# Reading a nanobody interface on a YdhG-like protein, one change at a time

The surface covered here combines helix faces with an exposed loop. Acidic side chains line one part, greasy ones sit among them, and lysines dot the edges. The target is the YdhG-like domain-containing protein from Paenibacillaceae, and the sequence shown may be only one domain of it. The binder is a nanobody, a single antibody domain that reaches its target mainly through three loops, CDR1, CDR2 and CDR3. Every structure and every binding outcome below comes from computation, not from an experiment.

Target sequence: MAEHNFNQDVTEYIQKIEQEWQVEVCELIRKVIHQSVPDVKEQIKMTTPNYTKNGKVVCTFFAAKTWVTLTIFNAGNLEIPESLHNVSDYPDRMQLKIKKGQALDEYALAKFMELAAKSI

Starting nanobody sequence: QVQLVESGGGSVQAGGSLRLSCAASGYDFRYSTMGWFRQAPGKEREGVAALRILLGKTYYADSVKGRFTVSLDNAKNTVYLQMNSLKPEDTALYYCAATRQFPFGVLQPSSYEYWGQGTQVTVSA

Co-folded model of the target and the binder:
Amino acid sequence: MAEHNFNQDVTEYIQKIEQEWQVEVCELIRKVIHQSVPDVKEQIKMTTPNYTKNGKVVCTFFAAKTWVTLTIFNAGNLEIPESLHNVSDYPDRMQLKIKKGQALDEYALAKFMELAAKSI
Amino acid sequence: QVQLVESGGGSVQAGGSLRLSCAASGYDFRYSTMGWFRQAPGKEREGVAALRILLGKTYYADSVKGRFTVSLDNAKNTVYLQMNSLKPEDTALYYCAATRQFPFGVLQPSSYEYWGQGTQVTVSA
């Protein structure tokens, strides 16, 4: 639904990732973001993919050496689904570290991101 | 509740073609991975092809590459397996499977939560 907002710098960021499993995870995350937040703006900030709506950061992700991190902001009053494994120590956000071989609940992630961006 | 319904099986002579269909319902089709599996008599169930729907990415077992093609009809929540250049070795009960997880092993039966009842494909010499 929101395919027209792909930023070339983010495309290049993903293309440079050496490990194919991380490329697939990052491509999935990118598609979930645009499906969940159709009017999102996509750019690179501080060397990583960055997503804003109405001037506020919705989420960021990056490929670390052995995992992919996704951070979703504006999550302080949201119930985190059991299938999403939050690793953030900060109550205002949700953070995933996705390692090789880990399953990811696509539907739960999409619904959570949709809720986090709802009031922005 | 999730339902998967296969159709399109049948008998053909070697060299022929068949198209299998898997109609999915009861879950959000967009956020799933769908796979085709087959089991011949006396053999273990094996992965044939898969589709990560959100990514539009397809995967094939080596034994079927170049002969089988997975495609998608979003409007009907249906995945197809086009099987060309069929061989007697392709004779099996074919299953459609789905998972709402982003699985690591897309051709591994253990990665899939939901299964259809199967449709028979018979290829005679």

Residues are numbered sequentially along each chain shown. On the target, one helical stretch offers Glu20, Trp21, Glu24, Val25, Glu27, Leu28, Lys31, Val32 and Gln35. A loop runs from Lys100 to Asp105, and a further helical stretch offers Glu106, Tyr107, Ala110 and Lys111.

In the starting model, the binder's CDR1 residues Asp28 and Tyr31 lay against the target's Tyr107 region. From CDR2, Arg52 and Lys57 formed salt bridges with the acidic helix, Tyr59 hydrogen-bonded to Glu24, and Leu54 and Leu55 covered greasy patches. From CDR3, Phe102 sat centrally, with Gln101 and Phe104 against the loop. Each variant below is compared with the working design, meaning the best one so far.

## p.Leu54Phe

Leu54, in CDR2, nestled against the target's Leu28, Lys31 and Val32. This change swapped its compact, branched side chain for a larger aromatic ring. The variant ranked far worse and was set aside. The model could not place Phe54 with confidence, so there were no new contacts to read. Perhaps the bulkier ring did not fit the space that leucine had filled.

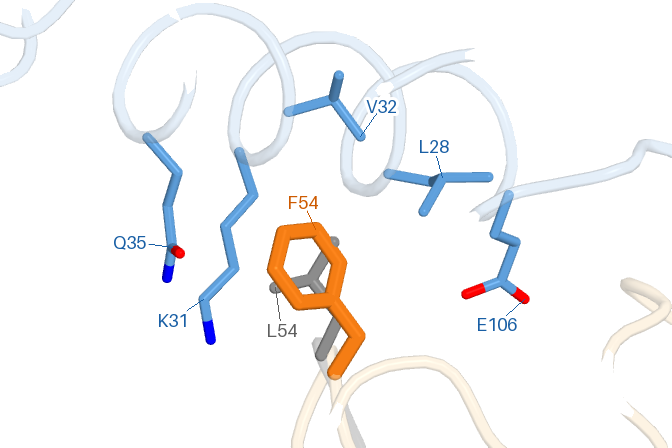
Close-up of p.Leu54Phe, with the old side chain in gray, the new one in orange and target residues, including Leu28, Lys31 and Val32, in blue. Only one of the repeated predictions is pictured each time, with dashes for its possible hydrogen bonds; the text goes by what most predictions agree on, which may be fewer bonds.

## p.Pro103Arg

Pro103, in CDR3, had no lasting contact with the target. The change put a long, positively charged side chain there. The variant ranked better, was expected to enhance affinity, and became the working design. Yet Arg103 itself only grazed the target's Ala103. Elsewhere, the binder's Tyr31 now also touched Gln35, and Arg52 lay against Glu24. These contacts do not fully explain the gain.

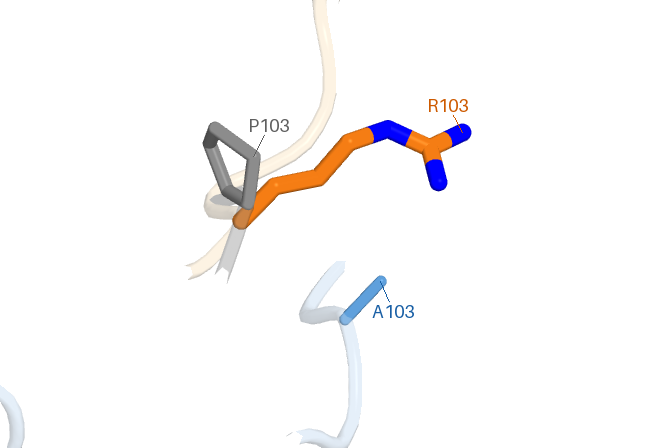
Close-up of p.Pro103Arg beside the target's Ala103.

## p.Phe102Tyr

Phe102 was the centerpiece of CDR3, contacting the target's Glu24, Val25, Leu28, Leu104 and Glu106, while its backbone hydrogen-bonded to the backbone of Leu104. Tyrosine keeps the aromatic ring and adds a hydroxyl. This variant too ranked better and was carried forward. Tyr102 kept all of those contacts and gained a hydrogen bond to Glu24, which probably accounts for at least part of the predicted improvement.

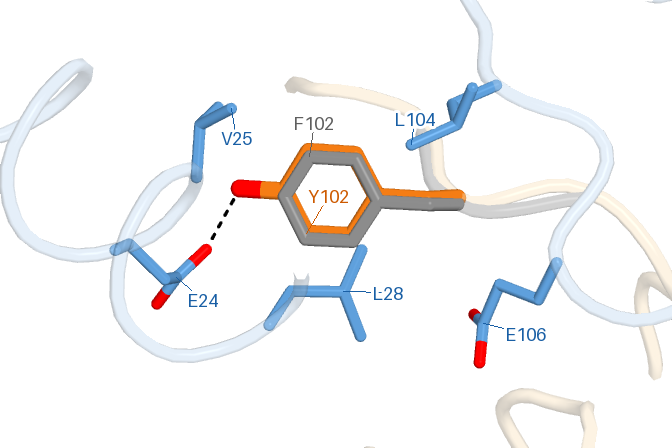
Close-up of p.Phe102Tyr among the target's Glu24, Val25, Leu28, Leu104 and Glu106.

## p.Arg30Gly/p.Phe104Tyr

Two changes came together. Arg30, in CDR1, sat near the target's Lys111, a pairing of like charges. Phe104, in CDR3, lay across Trp21, Lys100, Gly101 and Gln102. With glycine and tyrosine in their places, the variant ranked far worse, so the working design stood. Gly30 touched nothing lasting, and Tyr104 kept only Trp21 and Lys100. The shrunken contact at 104 may have contributed, but the pair cannot be untangled here.

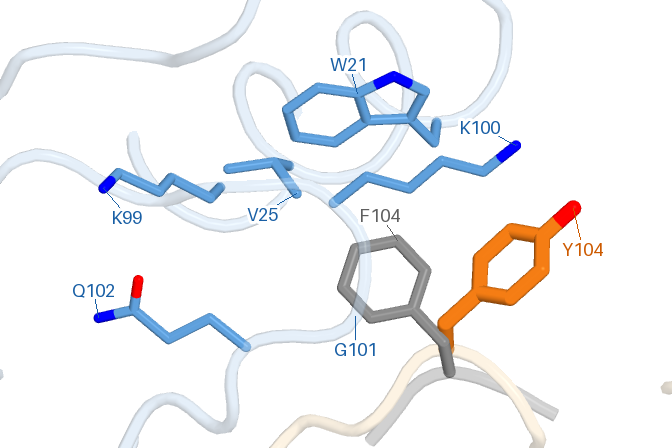
Close-up of p.Phe104Tyr, with target residues including Trp21, Lys100, Gly101 and Gln102.

## p.Ser32Ala/p.Gly56Asp

Ser32, in CDR1, made only marginal contact with the target's Glu106, and Gly56, in CDR2, made none that lasted. Alanine removed the serine hydroxyl, while aspartate added a negative charge. The variant ranked worse and was not kept. Neither new residue settled on the target, although the binder's Arg100 and Phe104 picked up contacts with Tyr107 and Val25. The contacts do not explain the drop, nor show which change caused it.

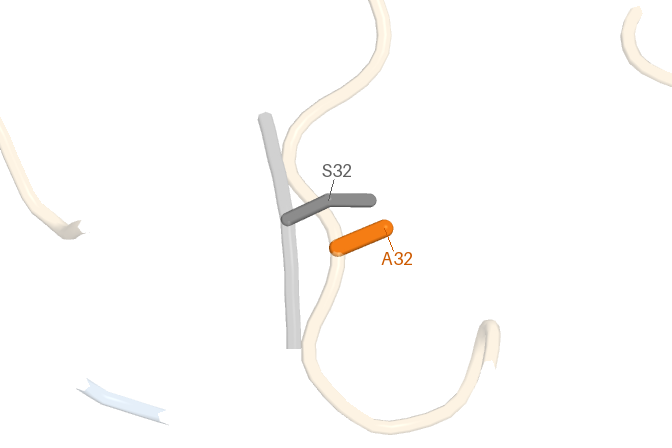
Close-up of p.Ser32Ala, where no target residue lies near enough to be drawn.

## p.Ser32Ala

Here the serine change stood alone, again giving up that marginal touch on Glu106. It was expected to reduce affinity, ranking worse than the working design, which remained in place. Ala32 had no lasting target contact. The backbone of Arg100 gained a hydrogen bond to that of Glu106, but Tyr102 no longer touched Leu104. Losing the small polar hydroxyl may have disturbed the neighborhood indirectly.

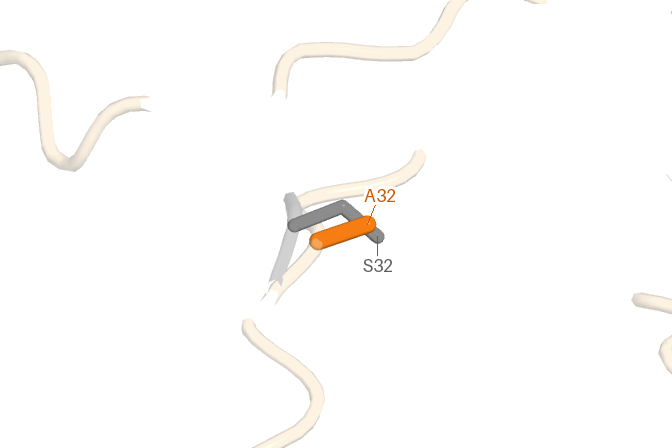
Close-up of p.Ser32Ala on its own, with no target residue near enough to be drawn.

## p.Arg100Phe/p.Phe104Tyr

Arg100, in CDR3, brushed the target's Asp105, Glu106 and Tyr107, while Phe104 held its place over Trp21, Lys100, Gly101 and Gln102. Both became different aromatics. The result ranked worse, and the working design was retained. Phe100 now lay against Tyr107, and its backbone bonded to that of Glu106. Tyr104, however, lost Trp21 and Gln102, and the salt bridge from Arg52 to Glu24 disappeared. These losses may have outweighed the gains, but the two changes were not separated.

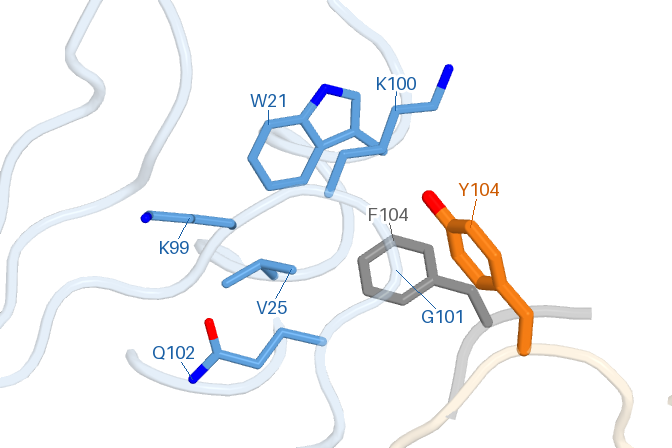
Close-up of p.Phe104Tyr, with target residues including Trp21, Lys100, Gly101 and Gln102.

## p.Arg30Gln

Arg30 still sat close to Lys111 on the target, positive beside positive. Glutamine removes the charge but stays polar. The variant ranked level with the working design, so nothing was carried forward. Gln30 formed a hydrogen bond to the target's Gln35. Relief from the like charge and one new polar contact brought no predicted advantage, perhaps because this spot contributes little.

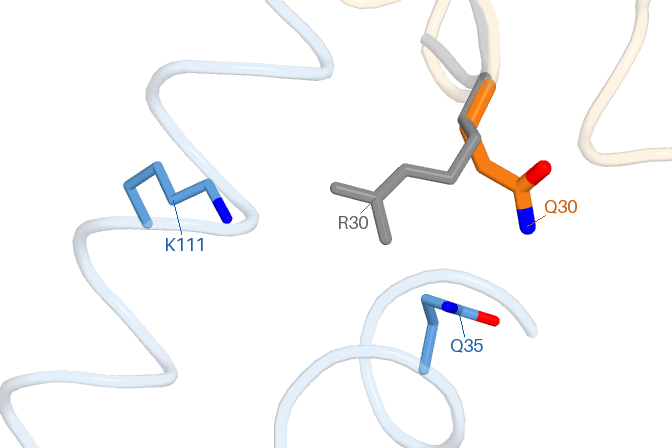
Close-up of p.Arg30Gln near the target's Gln35 and Lys111.

## p.Lys57Asp/p.Gln101Ile

Lys57, in CDR2, held a salt bridge with the target's Glu24, and Gln101, in CDR3, rested on Asp105. The first change reversed a charge; the second replaced a polar side chain with a greasy one. Together they ranked far worse and were dropped. Asp57 now faced Glu24 with the same charge, while Ile101 touched Ala103 and Asp105. Tyr59 also lost its hydrogen bond to Glu24. Repulsion at position 57 is a likely contributor, though isoleucine's share is unknown.

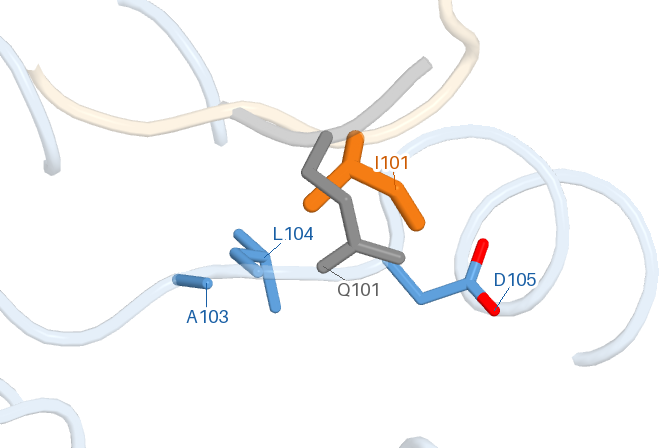
Close-up of p.Gln101Ile beside the target's Ala103, Leu104 and Asp105.

## p.Ser32Arg

Ser32, with its faint contact to Glu106, was now replaced by a much larger, charged side chain. The variant ranked far worse, and the working design was unchanged. Arg32 found no lasting partner on the target. Lys57 gained a salt bridge with Glu27, but Tyr102 lost Leu104 and Phe104 lost Gln102. Arginine's bulk may have been hard to accommodate here.

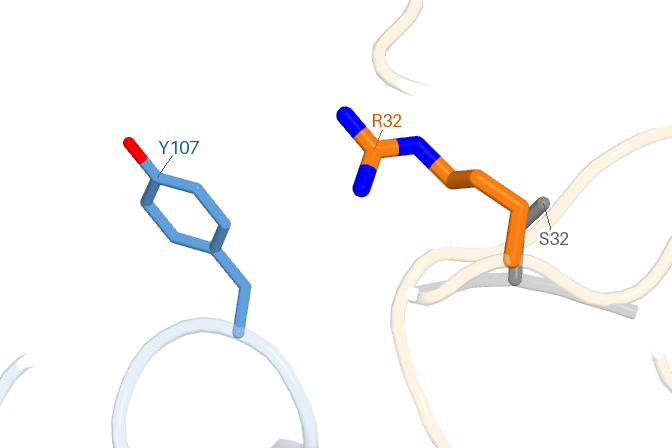
Close-up of p.Ser32Arg, with the target's Tyr107.

## p.Arg100Val

Arg100 had only light contact with Asp105, Glu106 and Tyr107. Valine is shorter and uncharged. Its predicted ranking was about the same, so the working design kept arginine. Val100 still skimmed Asp105 and Glu106. Since the original side chain was barely engaged, there was probably little to lose.

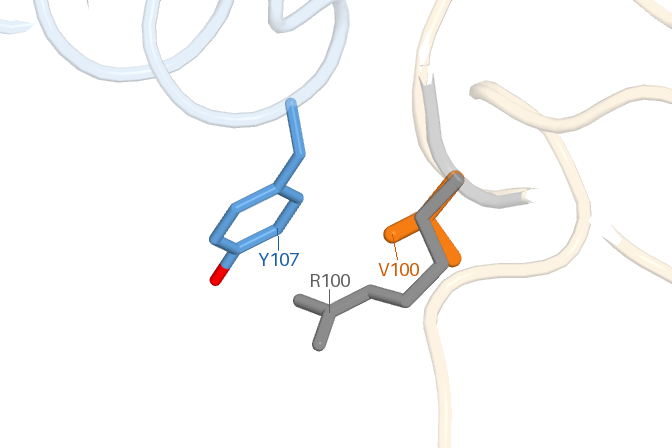
Close-up of p.Arg100Val near the target's Tyr107.

## p.Phe104Leu

Phe104 contacted Trp21, Lys100, Gly101 and Gln102. Leucine is also greasy, but smaller and without a ring. This variant matched the working design in rank and did not replace it. Leu104 kept every contact except Gln102. A nonpolar side chain, aromatic or not, may be enough here.

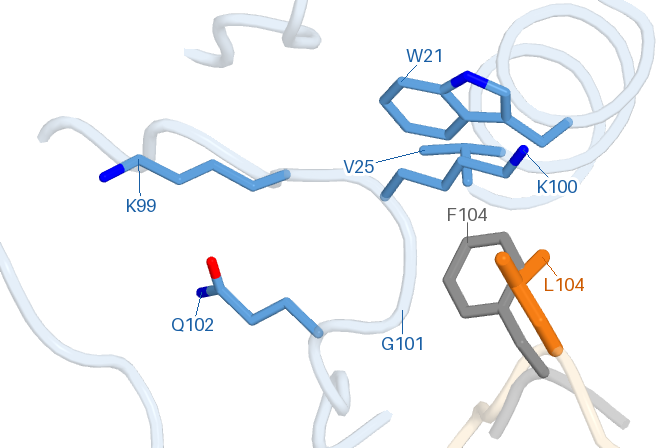
Close-up of p.Phe104Leu, with target residues including Trp21, Lys100, Gly101 and Gln102.

## p.Lys57Thr

This change tested position 57 alone, replacing the lysine bridged to Glu24 with a short, neutral threonine. The variant ranked worse and was expected to reduce affinity; lysine stayed. Thr57 had no lasting target contact, and Phe104 lost Lys100 and Gln102. Losing the positive charge opposite the acidic helix is the likeliest reason.

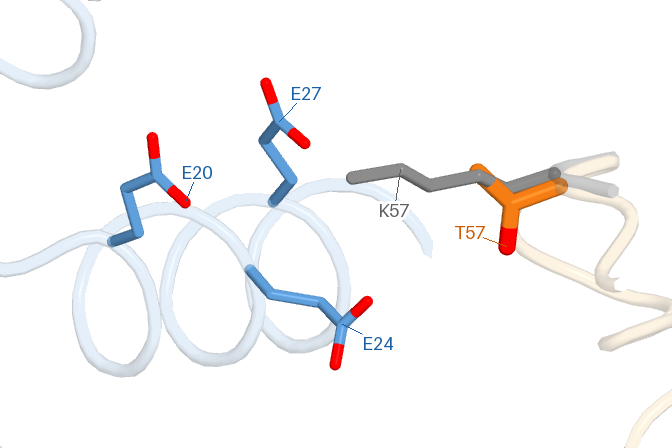
Close-up of p.Lys57Thr facing the target's Glu20, Glu24 and Glu27.

## p.Arg100Tyr

Arg100, lightly touching Asp105, Glu106 and Tyr107, gave way to an aromatic residue with a hydroxyl. The ranking was about the same, and the working design held. Tyr100 lay against Tyr107, with its backbone bonded to that of Glu106. Meanwhile Arg52 lost its salt bridge, and Tyr59 its hydrogen bond, to Glu24. Gains and losses may have roughly cancelled.

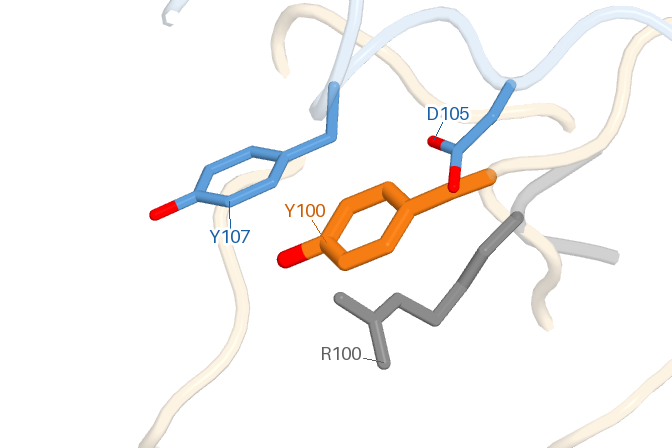
Close-up of p.Arg100Tyr near the target's Asp105 and Tyr107.

## p.Lys57Arg/p.Val106Ala

Lys57 was bridged to Glu24, while Val106, in CDR3, had no lasting target contact. Arginine preserves the positive charge at 57, and alanine trims the side chain at 106. The variant ranked better and became the working design. Arg57 bridged both Glu24 and Glu27, whereas Ala106 still touched nothing. Arg103 now hydrogen-bonded to the backbone of Gly101 and lay against Ala103. The wider salt bridging plausibly helped, but the effect of alanine was never isolated.

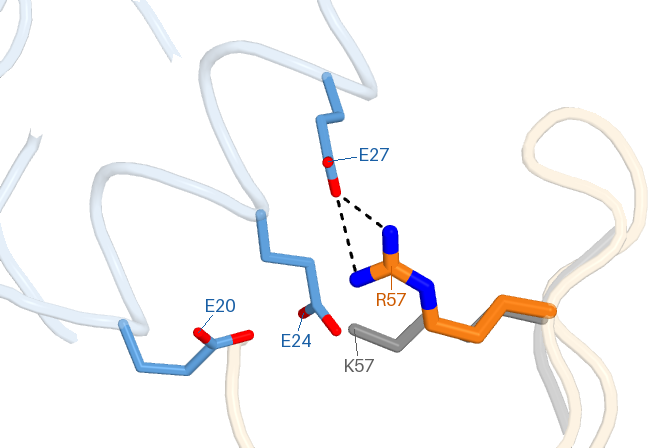
Close-up of p.Lys57Arg facing the target's Glu20, Glu24 and Glu27.

## p.Arg103Tyr

Arg103 now had a defined role, bonding to Gly101's backbone and resting on Ala103. Tyrosine exchanged its charge for an aromatic ring. The variant ranked far worse and was rejected. Tyr103 kept Ala103 but not the hydrogen bond to Gly101, a loss that may explain part of the decline.

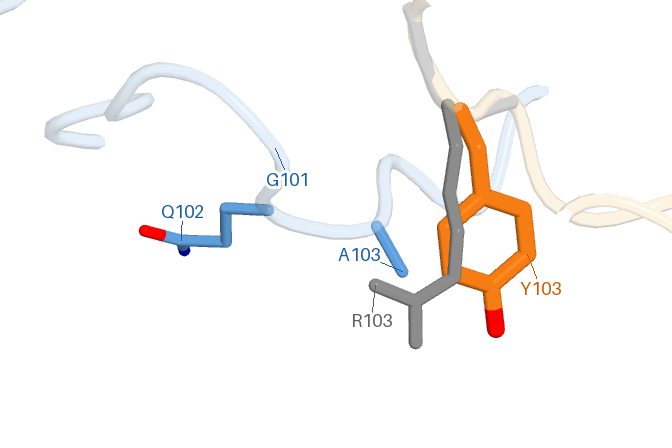
Close-up of p.Arg103Tyr beside the target's Gly101, Gln102 and Ala103.

## p.Thr33Ile

Thr33, in CDR1, came just within reach of the target's Glu106. Isoleucine is bulkier and has no hydroxyl. It ranked far worse, leaving the working design as it was. Ile33 could not be placed confidently, so the contacts offer no explanation; its extra bulk or lost polarity may be to blame.

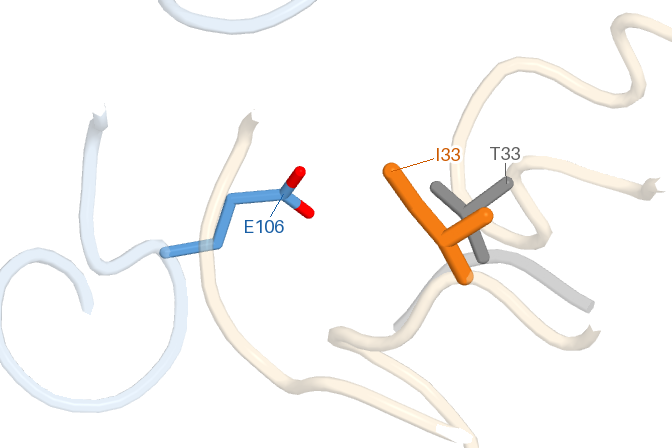
Close-up of p.Thr33Ile near the target's Glu106.

## The final design

The best design overall carries p.Phe102Tyr/p.Pro103Arg/p.Lys57Arg/p.Val106Ala. It ranked far better than the starting nanobody, and its modelled interface is confident.

Final nanobody sequence: QVQLVESGGGSVQAGGSLRLSCAASGYDFRYSTMGWFRQAPGKEREGVAALRILLGRTYYADSVKGRFTVSLDNAKNTVYLQMNSLKPEDTALYYCAATRQYRFGALQPSSYEYWGQGTQVTVSA

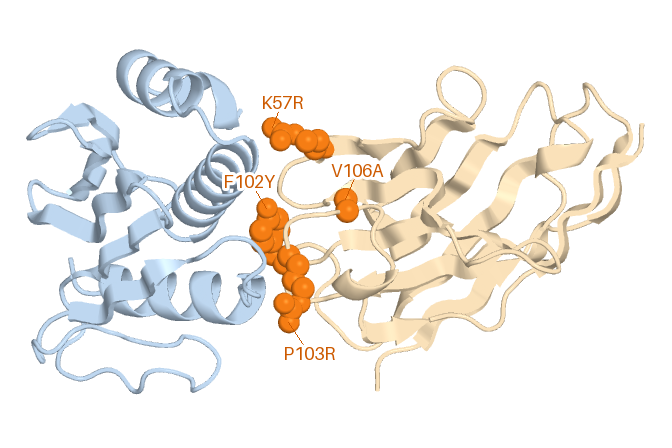
The whole final complex, with the target in pale blue, the binder in pale orange and the side chains that differ from the start as orange spheres.

## What this target wants from a binder

The predictions favor positive charge against the acidic helix. At position 57, lysine outranked threonine, and arginine bridged Glu24 and Glu27 in a variant that ranked better, though alongside a second change. Negative charge there is best avoided, with the caution that aspartate was tried only in a pair. Arg52 also bridges Glu24 in the final model, but was never changed.

At the center, position 102 favors an aromatic ring that also carries a hydroxyl, so that it can cover Val25, Leu28 and Leu104 while bonding to Glu24. Beside it, position 103 favors arginine over both proline and tyrosine. Position 104 accepts phenylalanine or leucine against Trp21 and Lys100; tyrosine appeared only in pairs that ranked worse, so it remains doubtful rather than excluded.

In CDR2, Leu54 is best left alone, since a larger ring was predicted to be costly. In CDR1, the predictions favor keeping Ser32 and Thr33: both are small and polar, and every replacement tried ranked worse despite their slight contacts. Positions 30 and 100 look more forgiving, as the single changes there left the ranking about the same. A residue's contact count, then, is an imperfect guide to how safely it can be changed.